The target was a LytTR family transcriptional regulator DNA-binding domain-containing protein from Cohnella.

Target sequence: MWLSVTRDQEGRSGLLNVSIEDVLYLESDFEKWVRVHTREEHFYIAGTLIYWTNAFQAAGHAFQKVDRNIVVHEPKIKRLDPVFAMAYFDCEIDKHAKKITLAQKYYKELVRKAGQHELTIMIAAAT

Starting minibinder sequence: RSRLDYRREKLRVRQRRYRRAGALPEDMTRFDAALERADTERQFENLEDLAWDIQMKIRARLARA

Predicted structure:
Amino acid sequence: MWLSVTRDQEGRSGLLNVSIEDVLYLESDFEKWVRVHTREEHFYIAGTLIYWTNAFQAAGHAFQKVDRNIVVHEPKIKRLDPVFAMAYFDCEIDKHAKKITLAQKYYKELVRKAGQHELTIMIAAAT
Amino acid sequence: RSRLDYRREKLRVRQRRYRRAGALPEDMTRFDAALERADTERQFENLEDLAWDIQMKIRARLARA
Repeated sequence: MWLSVTRDQEGRSGLLNVSIEDVLYLESDFEKWVRVHTREEHFYIAGTLIYWTNAFQAAGHAFQKVDRNIVVHEPKIKRLDPVFAMAYFDCEIDKHAKKITLAQKYYKELVRKAGQHELTIMIAAAT
Repeated sequence: RSRLDYRREKLRVRQRRYRRAGALPEDMTRFDAALERADTERQFENLEDLAWDIQMKIRARLARA
């Protein structure tokens, strides 16, 4: 399933298609744009974070709000960091890895889902 | 402009988490100063590098404890 996005906030770059399966997370841009993050880059769609979250969920994609302005594609989370309450999208990470901070409530929900085998996530050692 | 303010707020959340996790006072002083003056994309990328270094120092200390 494809999402039509632009490379810029104003649409001047034109439309291109991104697979929803490549979307890692959505990020609110205080104005009126939603930033769409893939592994290597980001794109823009018009509208609100709530609108797109509802649309993706209605289409059967497991997107969840995890911070005030962050909605994550849950199956794409591969690593949780309990010391800093952060999520990563690969098991092996470096300083350039995309990451999101989690509100404590949502961090706890993700840990619960991992423990119940609803998600496959590596939880980094606390020590 | 508002995007950079958003990045600053996210880094403040990480700042508080680093301090709570026992970051060295000199590292926090350096991070705080850099965060206050950051105003360009490159400066925020440099902050991400500094944040990663602080994060790794904390993890190394926790691994030794």

All structures and binding effects described here were computed, and none was measured.

The first mutant changed binder arginine 3 to tyrosine and arginine 14 to glutamine, both in helix 1. Arg3 had lain near target Arg35, and Arg14 against target Thr101, near Lys99. The pair was flagged for a large predicted affinity gain and became the template for further edits. Tyr3 hydrogen-bonded to target Glu27 and also rested against Asp29 and Trp33, while Gln14 hydrogen-bonded to the target's Phe84 backbone. Both edits plausibly relieved charge repulsion, but their contributions were not separated.

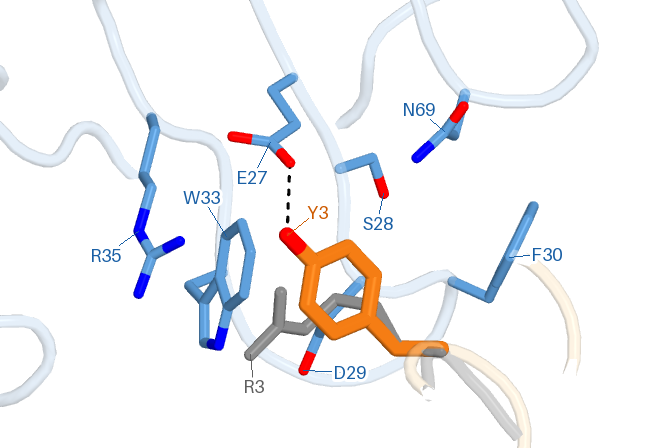
Arginine 3 (gray, overlaid on the new pose) to tyrosine (orange), with target residues including Glu27, Trp33 and Arg35 in blue. Throughout, dashed lines are the polar contacts of just the one model drawn; the discussion ignores those that don't recur across predictions.

Binder arginine 17 to isoleucine was paired with leucine 62 to phenylalanine. Arg17, in helix 1, had hydrogen-bonded to target Gln104 and the Phe84 backbone; Leu62, in helix 3, had grazed target Val83 and Ala126. Carrying both, the binder was predicted to bind much like the template, which was kept. Ile17 still touched target Phe84 and Phe62 met target Thr127, so packing may have offset the lost bonds.

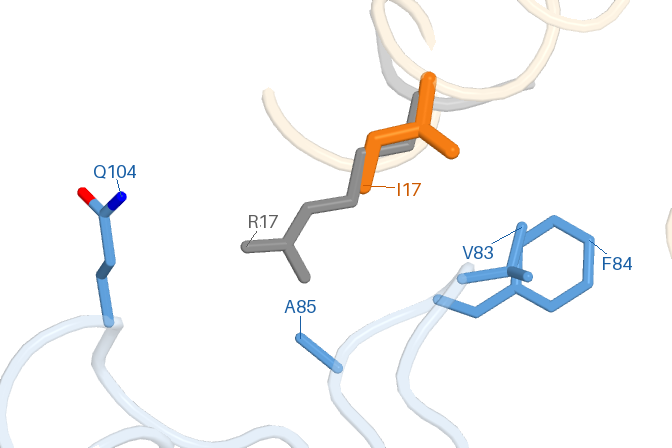
Arginine 17 to isoleucine, beside target Phe84 and Gln104.

In helix 3, glutamate 41 to glutamine accompanied glutamine 55 to glutamate. Glu41 had formed a salt bridge with target Arg35, and Gln55 had lain against target Phe84. These edits greatly weakened modelled binding. Gln41 made no lasting target contact, while Glu55 paired with target Lys99. Either charge change could have been responsible.

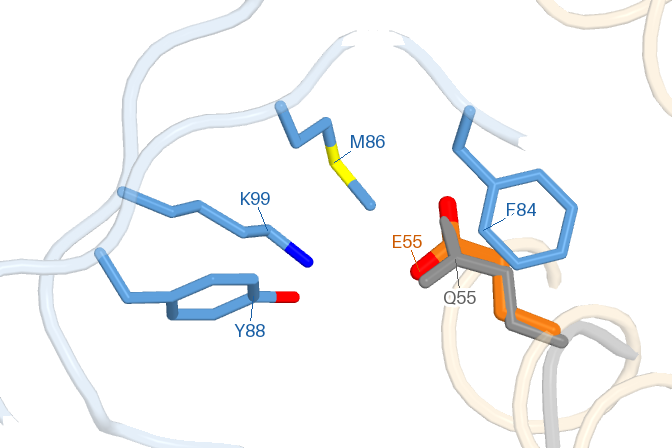
Glutamine 55 to glutamate in the double mutant, near target Phe84 and Lys99.

Glutamine 55 to glutamate, beside target Phe84, was then tested alone. It drew a flag for a large predicted affinity loss. Glu55 kept that contact and again bridged to target Lys99, while binder Tyr6 lost some packing. Partly burying a carboxylate beside an aromatic ring may have cost more than the salt bridge returned.

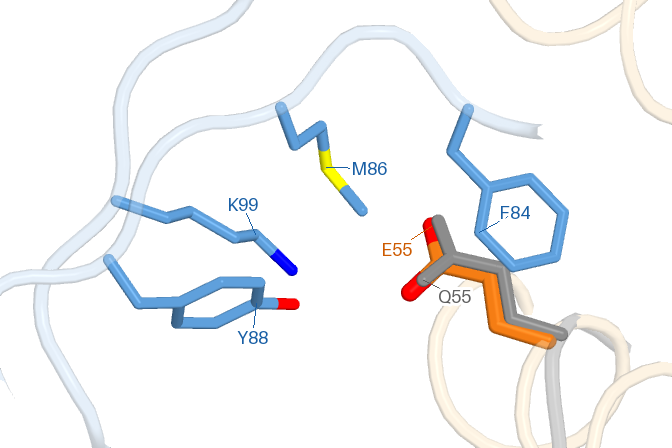
Glutamine 55 to glutamate alone, with target Phe84, Met86, Tyr88 and Lys99.

Glutamate 41 to tyrosine replaced the binder's partner for target Arg35. With this edit, the binder was expected to be far weaker than the template. Tyr41 found no stable target contact, suggesting that a neutral ring could not replace the charge pair.

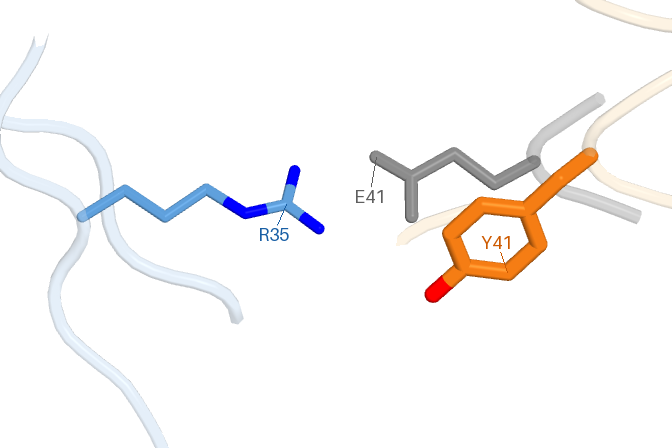
Glutamate 41 to tyrosine, near target Arg35.

The next mutant combined tyrosine 3 to asparagine with tyrosine 6 to aspartate in helix 1. Tyr3 had engaged target Glu27, Asp29 and Trp33; Tyr6 had contacted target Phe30, Asp67, Arg68 and Asn69. Computed binding weakened sharply. Asn3 only brushed the target, Asp6 formed a salt bridge with target Arg68, and binder Glu41 lost its own bridge. Reduced aromatic packing at either position was a possible cause.

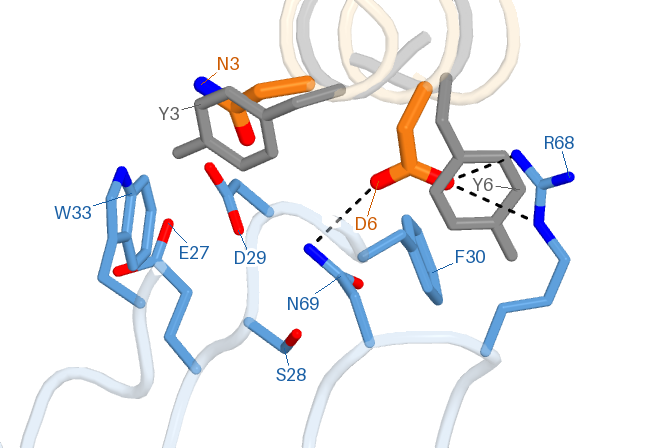
Tyrosine 3 to asparagine and tyrosine 6 to aspartate, with target Glu27, Phe30, Trp33 and Arg68.

Tyrosine 6 to aspartate was also combined with serine 2 to threonine, at a binder loop position that had skimmed target Asp29, Phe30 and Glu31. The prediction flagged little change in affinity, and the template stood. Asp6 touched target Phe30 and paired with Arg68, perhaps compensating for the missing ring. This pointed to position 3 as the likelier source of the preceding loss.

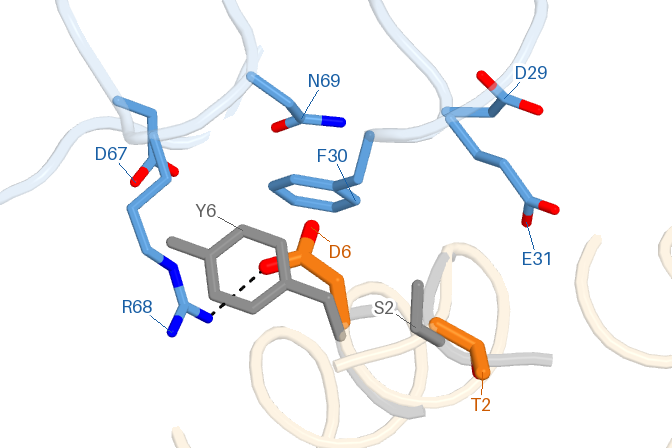
Tyrosine 6 to aspartate and serine 2 to threonine, near target Phe30 and Arg68.

Arginine 59 to histidine altered a helix 3 residue that had formed a salt bridge with target Asp81. Carrying it, the binder was predicted to be stronger and became the new template. His59 hydrogen-bonded to target Asp81 and nestled against Val83, Phe84, Ala125 and Ala126. Its compact ring probably suited this largely nonpolar patch while preserving a polar link.

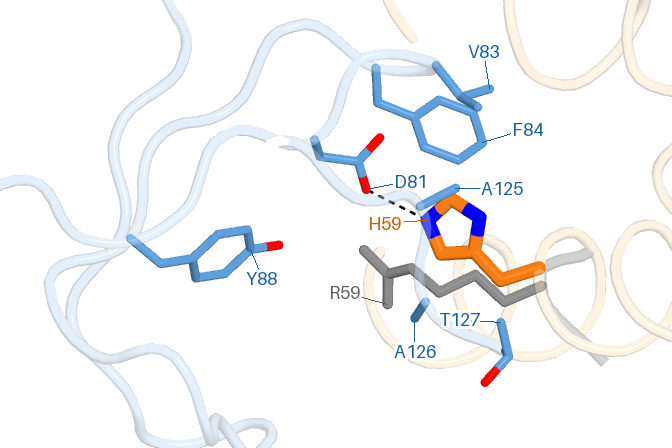
Arginine 59 to histidine, among target Asp81, Val83, Phe84, Ala125 and Ala126.

Arginine 1 to histidine came with tryptophan 52 to phenylalanine. Binder Arg1 had no persistent target contact, whereas Trp52, in helix 3, had spanned target Tyr88, Ile93, Asp94, Lys95 and Lys99. The edits left modelled binding about as it was and were not retained. Phe52 kept target Ile93, Asp94 and Lys95, suggesting that a smaller ring sufficed.

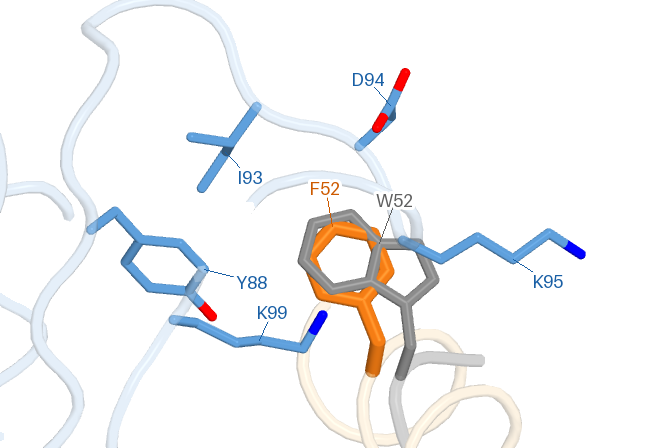
Tryptophan 52 to phenylalanine, with target Tyr88, Ile93, Asp94, Lys95 and Lys99.

Arginine 1 to histidine was next made alone, in the binder's terminal loop. It was flagged as probably neutral for predicted affinity, and the template was unchanged. His1 likewise had no lasting partner, consistent with a position outside the interface.

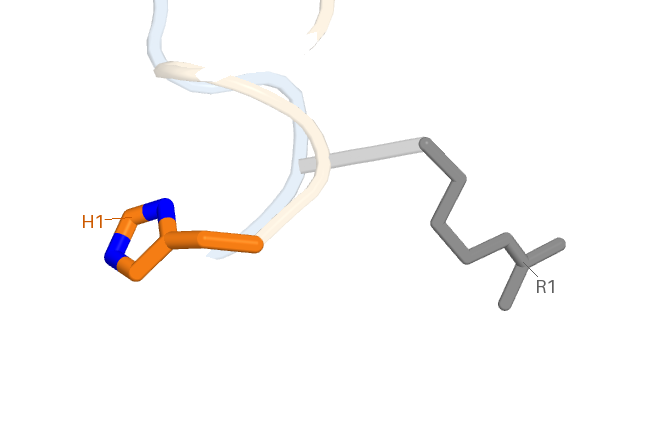
Arginine 1 to histidine, with the old binder overlaid on the new pose and no target residue near enough to draw.

In helix 1, arginine 12 to glutamate joined tyrosine 18 to leucine. Arg12 had not engaged the target steadily, and Tyr18 had leaned on target Phe84. This mutant was expected to bind more weakly than the template. Leu18 still touched Phe84, Glu12 had no target partner, and binder Arg7 now approached target Arg35. That repulsion or the lost ring might have contributed, but neither edit was isolated.

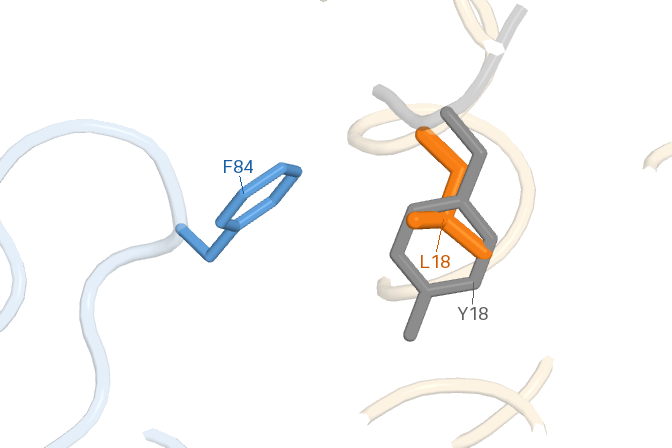
Tyrosine 18 to leucine, beside target Phe84.

Lysine 10 to arginine changed the helix 1 residue that had paired with target Asp67. The edit weakened computed binding. Arg10 preserved the salt bridge and added a hydrogen bond to the target's Leu102 backbone, so the contacts did not explain the loss.

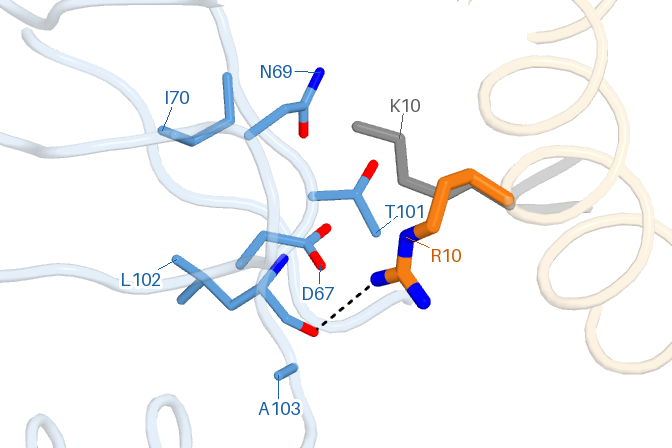
Lysine 10 to arginine, near target Asp67 and Leu102.

Lysine 10 to arginine was repeated with methionine 56 to glutamine, at a helix 3 position that had touched target Ala126. The pair was flagged for a predicted affinity loss. Arg10 still bridged to target Asp67, while Gln56 lost steady contact. Since Arg10 alone had given a similar decline, Gln56 could not be assigned a cost.

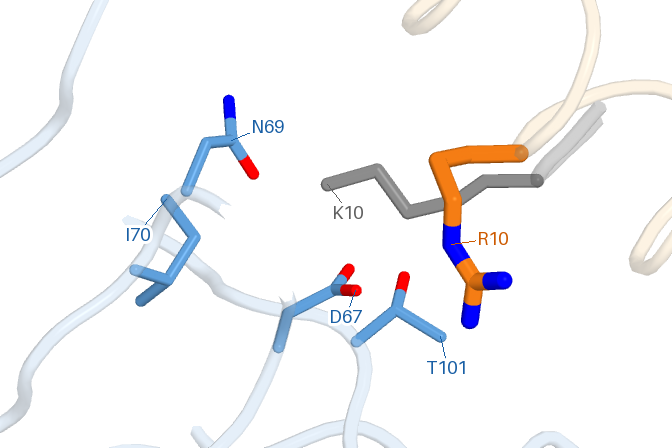
Lysine 10 to arginine in the double mutant, with target Asp67, Asn69, Ile70 and Thr101.

Tyrosine 6 to arginine and lysine 10 to leucine replaced two binder residues that had both bonded to target Asp67. Carrying these, the binder was predicted to be much weaker than the template. Arg6 retained only target Phe30, and Leu10 scarcely reached target Arg68 and Asn69. Leaving Asp67 without either partner probably contributed.

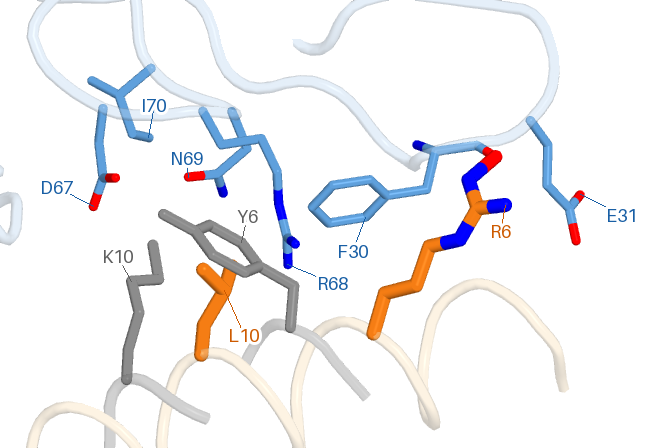
Tyrosine 6 to arginine and lysine 10 to leucine, with target Phe30, Asp67, Arg68 and Asn69.

In helix 3, glutamate 41 to lysine accompanied alanine 63 to valine. Glu41 had paired with target Arg35, and Ala63 had touched target Thr127. Modelled binding fell steeply. Neither new residue held a target contact. The broken salt bridge was a likely cause, as in the other position 41 mutants, although Val63 could also have mattered.

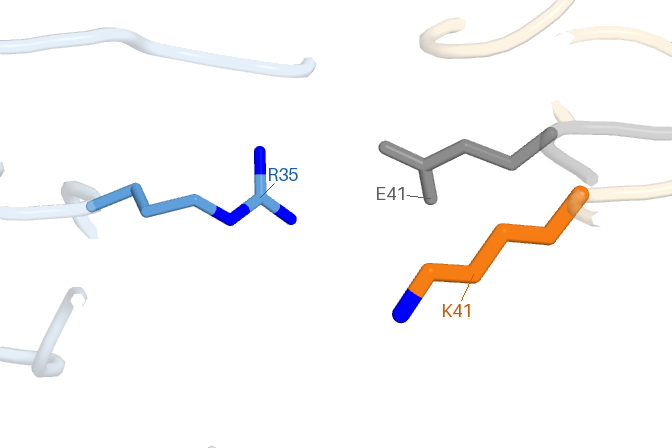
Glutamate 41 to lysine, near target Arg35.

Tyrosine 3 to arginine and alanine 63 to proline altered the binder's contacts with the target's Glu27, Asp29 and Trp33 patch and with Thr127, respectively. A large predicted affinity loss was flagged. Arg3 paired with target Asp29 but sat near the like-charged Arg35, whose bridge to binder Glu41 disappeared. Pro63 made no stable contact. Repulsion and helix disruption by proline were both plausible causes.

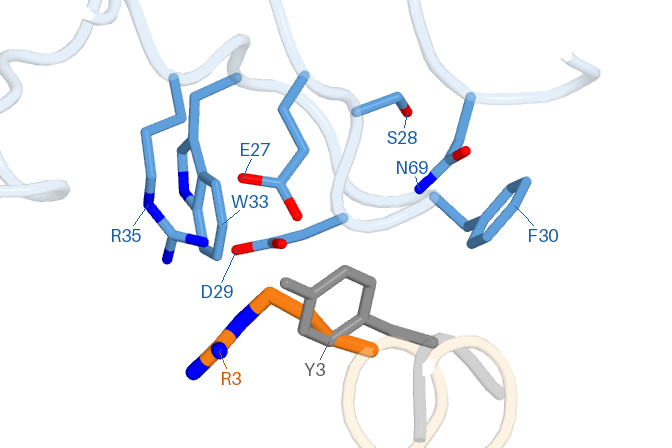
Tyrosine 3 to arginine, with target Glu27, Asp29, Trp33 and Arg35.

The best design carried arginine 3 to tyrosine, arginine 14 to glutamine and arginine 59 to histidine. It was predicted to bind far better than the starting design, with a confidently modelled interface.

Final sequence: RSYLDYRREKLRVQQRRYRRAGALPEDMTRFDAALERADTERQFENLEDLAWDIQMKIHARLARA

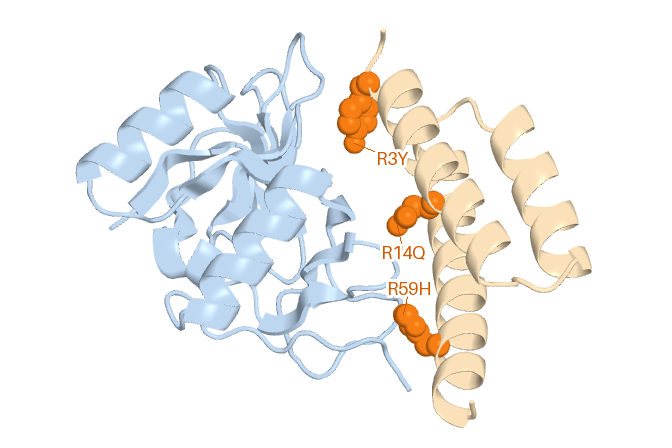
The final complex, with the target pale blue, the binder pale orange and the side chains differing from the start as orange spheres.

Overall, the predictions favored a binder with tyrosine at position 3 against target Glu27, Asp29 and Trp33, glutamate at 41 opposite target Arg35, and lysine rather than arginine at 10 opposite target Asp67. Around target Phe84, they favored binder His59 and neutral Gln55, with Gln14 and Tyr18 supported only by paired edits. Binder position 1 tolerated histidine, and double mutants accommodated Asp6, Ile17, Phe52 and Phe62. The predictions argued against positive charge near target Arg35, a carboxylate at binder position 55, and removing both partners of target Asp67.